# An antibody Fv against a DUF2442 protein

A proline set between two aspartates marks this site on a DUF2442 domain-containing protein from Desulfuromonadia. Around it lie short helices, a strand and a loop. The sequence shown may be one domain of the protein.

Target: MQQVDVLPDYRLFVRFLDGLEGYVNMKSFLFSDQVGVFVDLRDPDRFTQAALVYGAVTWPGDLDLAPDAMYDQIKAVGEWNLD

Starting Fv: VH: QVKLVESGGGVVQPGRSLRLSCEASGFTFSDYGMHWVRQAPGKGLEWVAVIYPKPSLKYYADSVKGRFTISRDNSKNTVFMQMDSLRAEDTAVYYCHRFSLSEGKLYSYWGQGTLVTVSS VL: DIQMTQSPSTLSASVGDRVTITCRASQFISYLFAWYQQKPGKAPKLLIYKASNLESGVPSRFSGSGSETHFTLTISSLQPDDVATYYCQERDIDSLTFGQGTKVEIK

Co-folded model of the target and the binder:
């Protein structure tokens, strides 16, 4: 993964090394009962700390999103809607 | 104990500039987004700007975009607001504000405010 | 761009009355919602967070309810100390929006 940008409404813009790009929509997941270990990302001060670590979108505390799942969803539909 | 102290308010003429400061203590300043909120005399609360910890993301209300610049110095635990091209409608008490969520609880902290008056 | 509309703008009631203030959002509001009380010359004071959670030290006559786009603040029995202006607040990544305020007075 080449780039991650934080957007309003708990969204990310991502671009992969091969030029594939799209959006990750996290709001529905973050405010669901299934949020689990990601619960601290409900705070914008935490969510905006998204960074690339070894090619994966990662937050402090070693929270990350699976880059393969993200790629497959963006390739198929143009976005990944977590829920 | 969280404490926020604003300074730098005063009386200035339209078109002039002013720089506000807010000194923070009682928390790890670099971990939190910091806001400016203003209140014109006899009016409601209006959010002005936010600056985030990492990367240094900044957002502004439309009413001040292009005229105001928020910044921070983490070594001084201080957030700043440079206010350029001031107008009469910028007259307000300016509050430094931290609004955060931790372990299911919202934390809301306010300074005492600093008065900015823009008049001829 | 979330808009927060409070109703009413001004409310006049007698001591002991039940008072209800509403806040409507133009978009879905998640966890980051709060009610504030503000008295003249003071910074706002947090009353209710996450729609229904009472902040420490706030009298139990204050309560909040609602979700999504419709929220209410209730004072079960209005007291003289409750004369103030009340604001709802939401926060997102690029904004922090207040309602326009509700001024509560005693008849």

All structures and binding effects here are model predictions, not experimental findings. H: and L: mark the antibody's heavy and light chains, numbered sequentially along each, and unprefixed residues belong to the target. Each mutant is built on and compared with the baseline, the best design so far.

## The light chain around Pro44

The first mutant combines L:p.Ser30Thr and L:p.Leu32Phe in CDR-L1, where the serine rests on Phe31 and the leucine on Pro44. Its rank is about the same, and the baseline stands. L:Thr30 only grazes Lys27 and Phe31, while L:Phe32 takes over the Pro44 contact, apparently trading one hydrophobic surface for another.

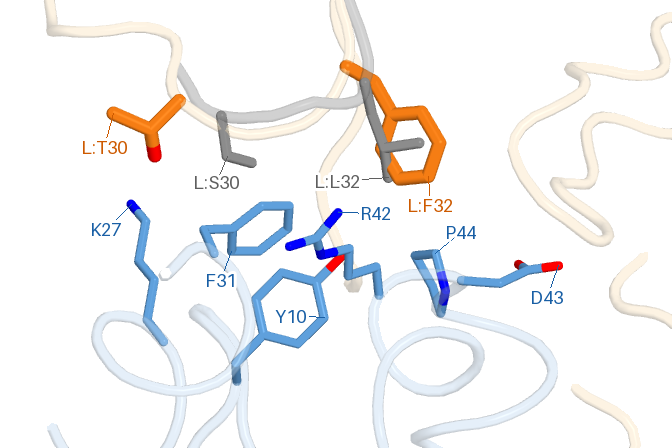
L:p.Leu32Phe and L:p.Ser30Thr near Phe31 and Pro44, with old side chains gray, new ones orange and target residues blue. Throughout, dashed lines are the polar contacts of just the one model drawn; the text follows the consensus of the predictions, so the two can differ.

Next come L:p.Ser30Leu, L:p.Arg91Tyr and L:p.Ile93Leu. The serine touches Phe31, the arginine covers Pro44 and forms salt bridges with Asp43 and Asp45, and the isoleucine meets Pro8, Pro44, Phe47 and Thr48. By the model, this mutant is far less likely to bind, and it has no reliable pose. Removing the positive charge opposite two aspartates is a plausible cause, though it is not tested alone.

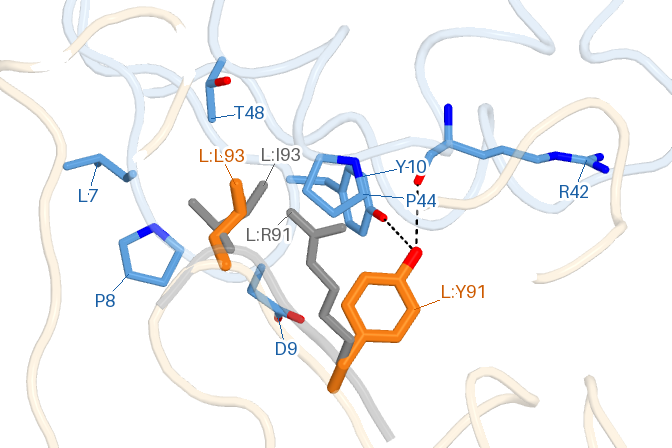
L:p.Ile93Leu and L:p.Arg91Tyr near Pro8, Pro44 and Thr48.

## The rim, from Thr48 to Phe31

H:p.Lys54Arg changes a residue that skims Thr48, and L:p.Asp94His one that lies against Pro8. The mutant ranks lower. H:Arg54 brushes Thr48 through Ala51 without a firm contact, and L:His94 stays on Pro8. These contacts do not explain the drop.

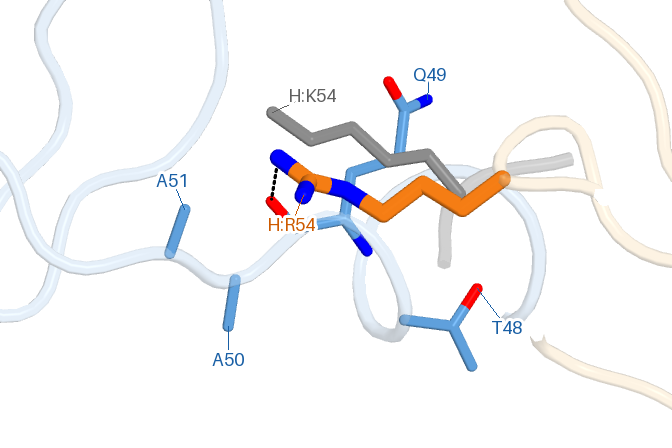
H:p.Lys54Arg beside Thr48, Gln49, Ala50 and Ala51.

Another mutant carries H:p.Asp31Asn, H:p.Pro55Val and L:p.Tyr31Val. The aspartate lightly touches Asp45 and Gln49, the proline has no steady partner, and the tyrosine lies against Phe31 and Arg42, hydrogen bonding to the latter. The modelled interface is essentially unchanged, so the baseline stays. The heavy-chain positions remain peripheral, and L:Val31 hardly reaches Phe31. The tyrosine's contacts seem dispensable in this combination.

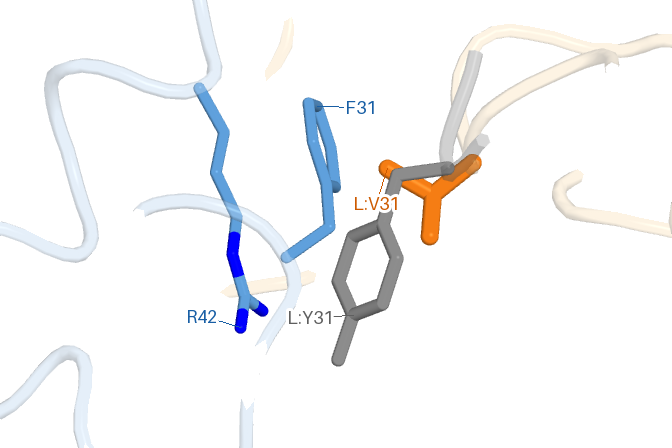
L:p.Tyr31Val beside Phe31 and Arg42.

## The heavy chain over Asp45 and Thr48

H:p.Gly33Val, H:p.Leu57Met and L:p.Tyr31Leu are made together. The glycine's backbone hydrogen bonds to Asp45, the leucine sits on Thr48, and the tyrosine contacts Phe31 and Arg42. The rank falls steeply, and the model cannot place the antibody with confidence. Since the tyrosine has already been replaced without evident cost, suspicion falls on H:Val33, whose branched side chain could crowd the backbone's approach to Asp45.

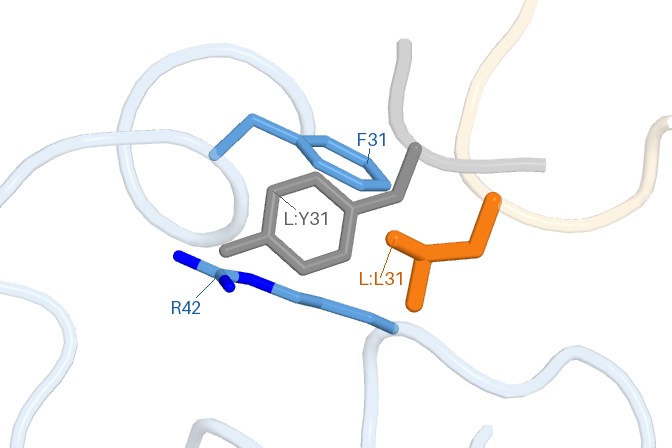
L:p.Tyr31Leu beside Phe31 and Arg42.

H:p.Met34Ile alters a residue with no steady target contact, and H:p.Leu57Ile reshapes the side chain on Thr48. The modelled interface improves, and both mutations enter the baseline. H:Ile57 reaches Val6 as well as Thr48, and H:Lys54 gains a hydrogen bond to the Ala50 backbone. Isoleucine may fit this small nonpolar patch better, although H:Ile34, still away from the target, could help indirectly.

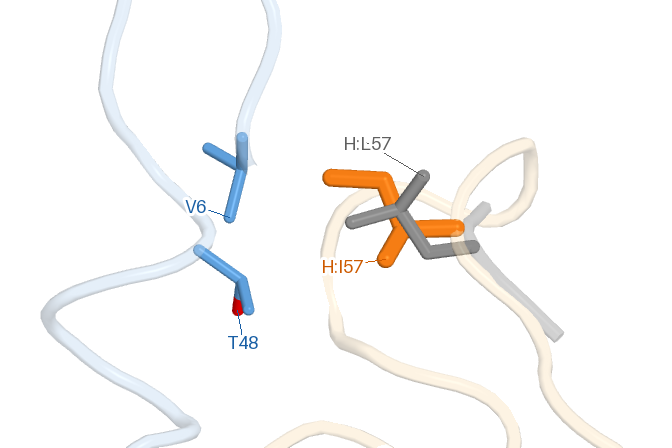
H:p.Leu57Ile with Val6 and Thr48.

In CDR-H2, H:p.Tyr52Asn replaces a ring spread across Pro44, Asp45 and Thr48, while H:p.Tyr59Ile replaces one at the fringe of Val6 and Pro8. This mutant ranks far lower, and no dependable pose emerges. A small polar asparagine probably cannot cover the same stretch of helix, but the second tyrosine may matter too.

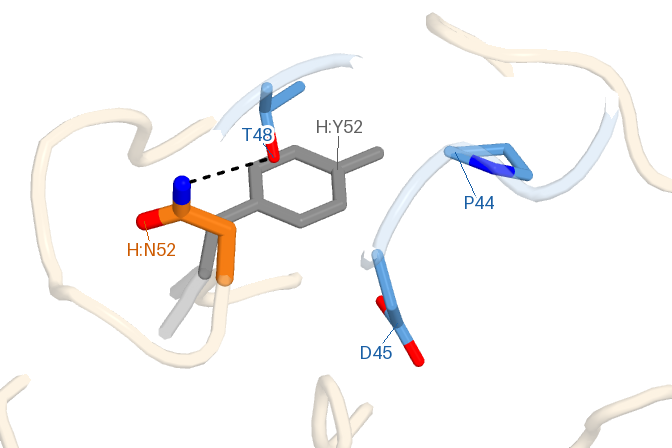
H:p.Tyr52Asn with Pro44, Asp45 and Thr48.

## The CDR loops along the Arg42 to Gln49 stretch

H:p.Phe99Ile, H:p.Gly104Asp and L:p.Ser30Thr follow. The phenylalanine just reaches Asp45, the glycine has no regular partner, and the serine rests on Phe31. The model finds this mutant more likely to bind, and all three are carried forward. H:Asp104 forms a salt bridge with Arg42, and the H:Glu103 backbone gains a hydrogen bond to Asp40. H:Ile99 and L:Thr30 keep their predecessors' contacts. The new charge pair is an attractive explanation, though nothing isolates it.

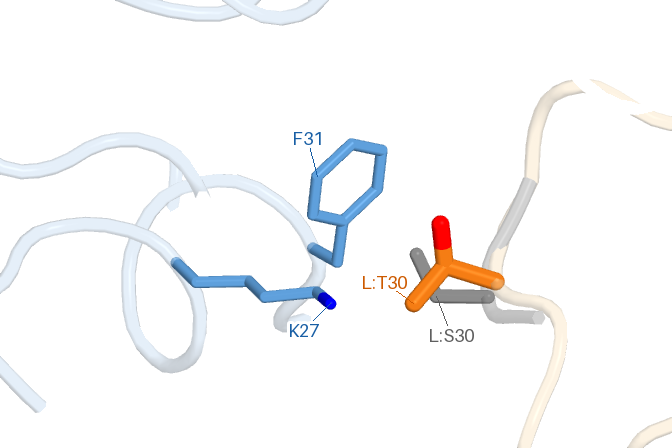
L:p.Ser30Thr beside Lys27 and Phe31.

H:p.Pro53Leu changes a proline lying on Asp45 and Gln49, and L:p.Thr30Ala shortens the side chain on Phe31. The modelled interface deteriorates. Both new residues keep those partners and L:Asp92 gains a hydrogen bond to the Asp9 backbone, but H:Ile57 loses Val6. Without the proline's rigidity, CDR-H2 may sit differently.

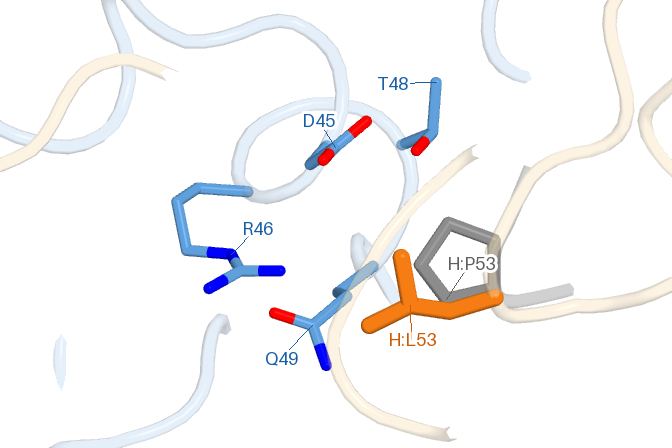
H:p.Pro53Leu among Asp45, Arg46, Thr48 and Gln49.

The next set is H:p.Ile99Asp, L:p.Tyr31Phe and L:p.Leu32Asn. The isoleucine skims Asp45, the tyrosine touches Phe31 and bonds to Arg42, and the leucine covers Pro44. Binding becomes much less likely in the model, which settles on no convincing pose. A carboxylate near Asp45 could be repelled, and asparagine is a poor hydrophobic partner for Pro44. Either could account for the result.

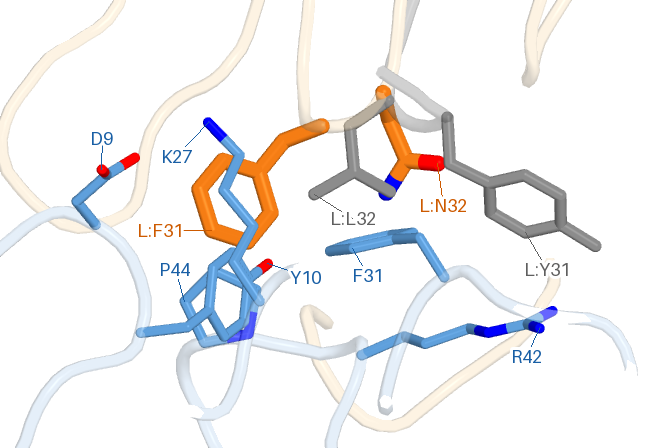
L:p.Tyr31Phe and L:p.Leu32Asn laid onto the baseline's pose, near Phe31, Arg42 and Pro44.

## The Pro8 patch and the Asp43 flank

H:p.Tyr59Leu removes a ring that grazes Val6, Leu7 and Pro8, while L:p.Ile93Leu rearranges a side chain nestled among Pro8, Tyr10, Pro44 and Phe47. The pair ranks lower. L:Leu93 keeps those partners, but H:Leu59 loses touch with the target. Elsewhere, L:Tyr31 gains Asp43 and Pro44, H:Lys54 leaves Gln49, and H:Leu101 loses both Arg42 and its backbone bond to Asp43. Such scattered changes suggest a shift in how the whole Fv sits.

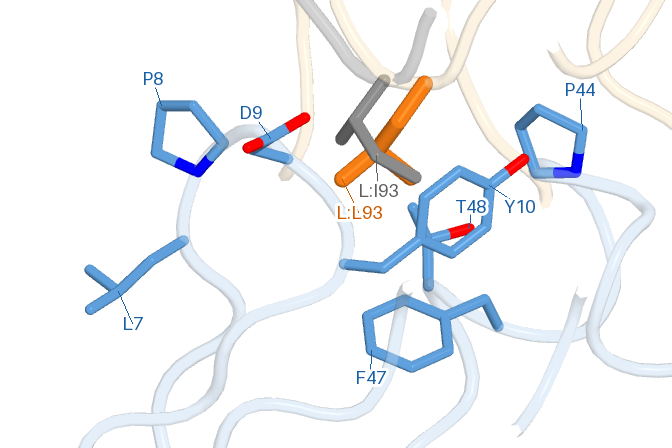
L:p.Ile93Leu among Pro8, Tyr10, Pro44 and Phe47.

H:p.Tyr52Thr, H:p.Leu101Thr and L:p.Ile93Tyr alter three well-connected positions. The tyrosine spans Pro44, Asp45 and Thr48, the leucine lies on Arg42 and Asp43 with a backbone bond to the latter, and the isoleucine occupies the Pro8 patch. The modelled interface deteriorates sharply. H:Thr52 makes no steady contact, H:Thr101 keeps only the backbone bond, and L:Tyr93 adds Asp9 to its neighbours. H:Lys54 swaps its Ala50 bond for one to Thr48, and L:Tyr31 loses its bond to Arg42. Lost heavy-chain packing is a likely cause, consistent with the earlier H:Asn52 mutant.

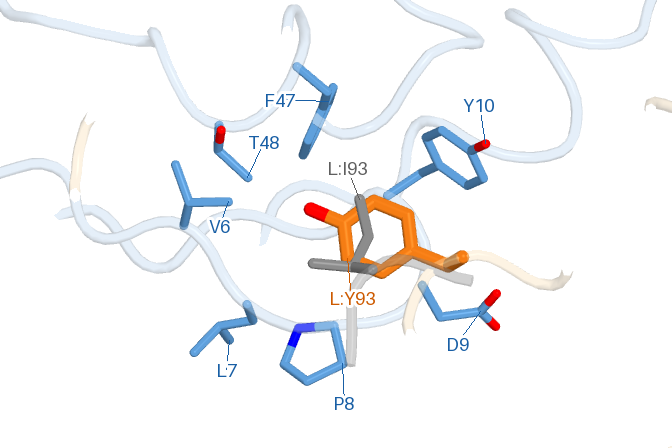
L:p.Ile93Tyr near Pro8, Asp9, Tyr10 and Phe47.

H:p.Ile57Ser and H:p.Leu101Val shrink the side chains on Val6 and Thr48 and on Arg42 and Asp43, respectively. By the model, the mutant is less likely to bind. H:Ser57 scarcely touches Thr48, and H:Val101 holds Asp43 but not Arg42. The hydrogen bonds from H:Glu103 to Asp40 and from L:Tyr31 to Arg42 also disappear. Reduced nonpolar coverage may be the cost.

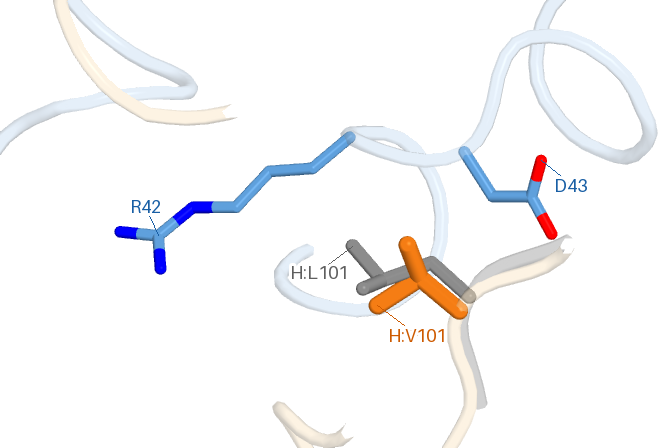
H:p.Leu101Val beside Arg42 and Asp43.

H:p.Leu101Phe changes the same leucine on Arg42 and Asp43, and L:p.Thr30Pro replaces the threonine on Phe31. This mutant ranks higher and becomes the baseline. H:Phe101 keeps the packing and backbone bond at Asp43, though it too leaves Arg42. L:Pro30 has no steady contact, yet its neighbours gain some: L:Gln27 bonds to Lys27, L:Ile29 meets Phe31, and L:Leu32 meets Tyr10. The proline may shape CDR-L1 favorably, but its effect cannot be separated from the phenylalanine's. The gain comes despite losing the H:Asp104 salt bridge, the H:Glu103 bond and the contact of H:Pro53 with Asp45.

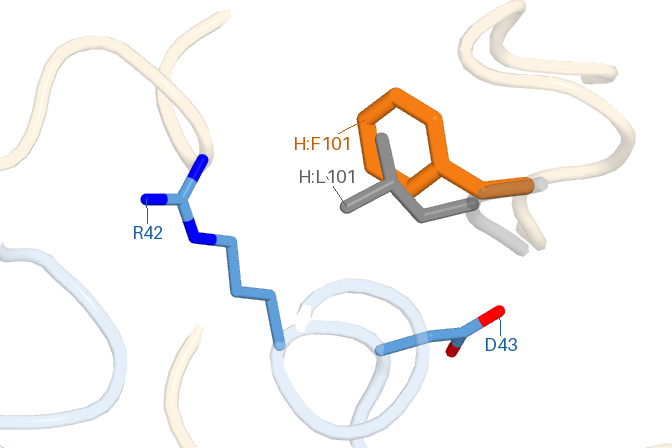
H:p.Leu101Phe beside Arg42 and Asp43.

## The edges near Pro8, Ala50 and Lys27

H:p.Tyr59Met and L:p.Asp94Gly both face the Pro8 edge, where the tyrosine brushes Val6 through Pro8 and the aspartate lies on Pro8. A large fall in rank follows. Neither new residue holds a steady contact. L:Pro30 now touches Lys27 and Phe31, but L:Gln27 and L:Ile29 lose those respective partners, and H:Tyr52 loses Asp45. Uncovering this edge, perhaps with added flexibility from glycine, seems to unsettle distant contacts.

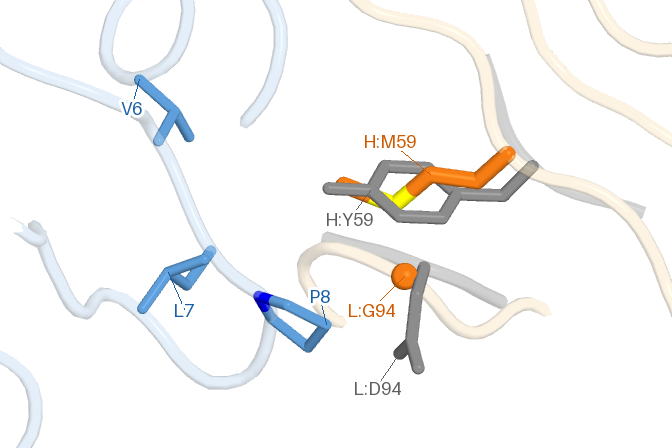
H:p.Tyr59Met and L:p.Asp94Gly beside Val6, Leu7 and Pro8.

H:p.Asp31Phe replaces a residue grazing Asp45 and Arg46, and H:p.Lys54Gly removes a side chain that lies along Gln49 and bonds to the Ala50 backbone. The model rates binding as far less likely. H:Phe31 only skims Asp45 and H:Gly54 has no steady partner, although H:Pro53 regains Asp45. Losing the lysine's anchor is a reasonable explanation, with the bulky phenylalanine a possible contributor.

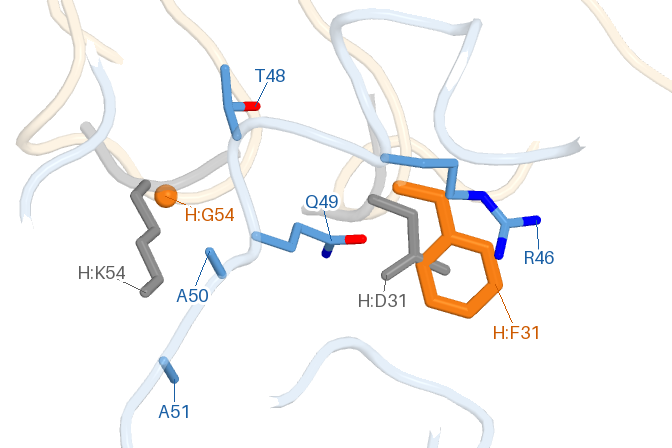
H:p.Lys54Gly and H:p.Asp31Phe near Arg46, Gln49 and Ala50.

H:p.Tyr32His, L:p.Leu32Phe and L:p.Asp94Ser come together. The tyrosine lightly touches Asp45, the leucine now sits on Tyr10 and Phe31, and the aspartate rests on Pro8. The modelled interface deteriorates. H:His32 and L:Ser94 keep the old contacts, but L:Phe32 lies on Arg42 instead. L:Pro30 gains Lys27 and L:Tyr31 bonds to Arg42 again, while L:Gln27 loses its Lys27 bond and L:Ile29 loses Phe31. Phenylalanine, tolerated here in the starting design, may suit the reshaped loop less well.

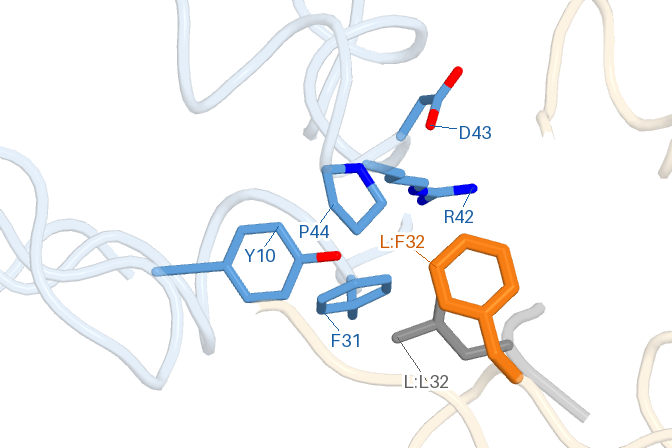
L:p.Leu32Phe among Tyr10, Phe31, Arg42 and Pro44.

L:p.Ile29Pro, L:p.Asp92Ser and L:p.Asp94Trp replace an isoleucine on Lys27 and Phe31, an aspartate close to the like-charged Asp9, and the aspartate on Pro8. This mutant ranks much lower. L:Pro29 retains only Phe31, L:Ser92 grazes Pro44, and L:Trp94 stays on Pro8. L:Gln27 loses its Lys27 bond, L:Leu32 loses Tyr10, and L:Ile93 loses Thr48. Any relief of charge repulsion is apparently outweighed by disturbance of the two loops.

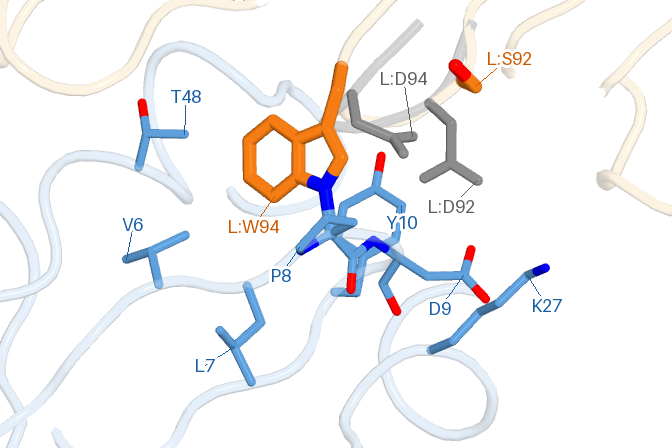
L:p.Asp94Trp and L:p.Asp92Ser near Pro8, Asp9 and Tyr10.

## What the target wants

The best design carries H:p.Met34Ile, H:p.Leu57Ile, H:p.Phe99Ile, H:p.Leu101Phe, H:p.Gly104Asp and L:p.Ser30Pro, the last reached by way of threonine. It ranks far above the starting Fv, and its predicted interface is confident.

Final Fv: VH: QVKLVESGGGVVQPGRSLRLSCEASGFTFSDYGIHWVRQAPGKGLEWVAVIYPKPSIKYYADSVKGRFTISRDNSKNTVFMQMDSLRAEDTAVYYCHRISFSEDKLYSYWGQGTLVTVSS VL: DIQMTQSPSTLSASVGDRVTITCRASQFIPYLFAWYQQKPGKAPKLLIYKASNLESGVPSRFSGSGSETHFTLTISSLQPDDVATYYCQERDIDSLTFGQGTKVEIK

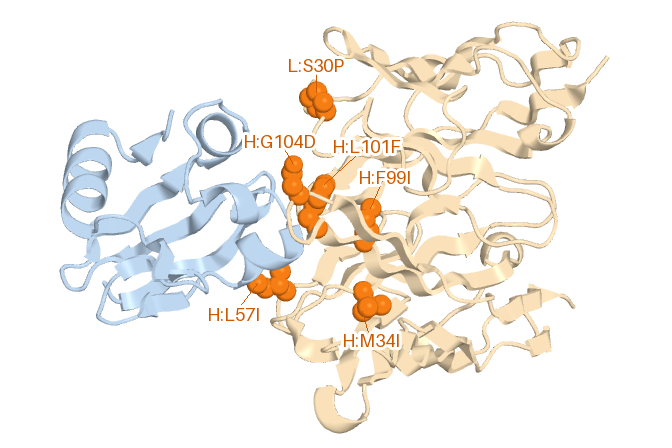
The whole final complex, with the target pale blue, the binder pale orange and side chains that differ from the start as orange spheres.

The predictions favor close coverage of Asp43, Pro44 and Asp45. That means a positive L:Arg91 paired with Asp43, an aromatic H:Tyr52 across the helix, and backbone hydrogen bonds from a small H:Gly33 and a large hydrophobic H:Phe101. Beside this core, they favor branched nonpolar side chains, with L:Ile93 among Pro8, Tyr10 and Phe47, and H:Ile57 on Val6 and Thr48.

At the edges, the model prefers H:Pro53 on Gln49, H:Lys54 reaching the Ala50 backbone, and a CDR-L1 containing L:Pro30 that presents L:Gln27 to Lys27 and L:Ile29 and L:Leu32 to Phe31. H:Tyr59 and L:Asp94 look worth keeping near Pro8, since every mutant replacing either ranks lower.

Because the mutations always come in groups, these preferences are inferences. With that caution, the predictions argue against shrinking H:Tyr52 or H:Ile57, adding bulk at H:Gly33, removing the charge of L:Arg91, or introducing another acid beside Asp45.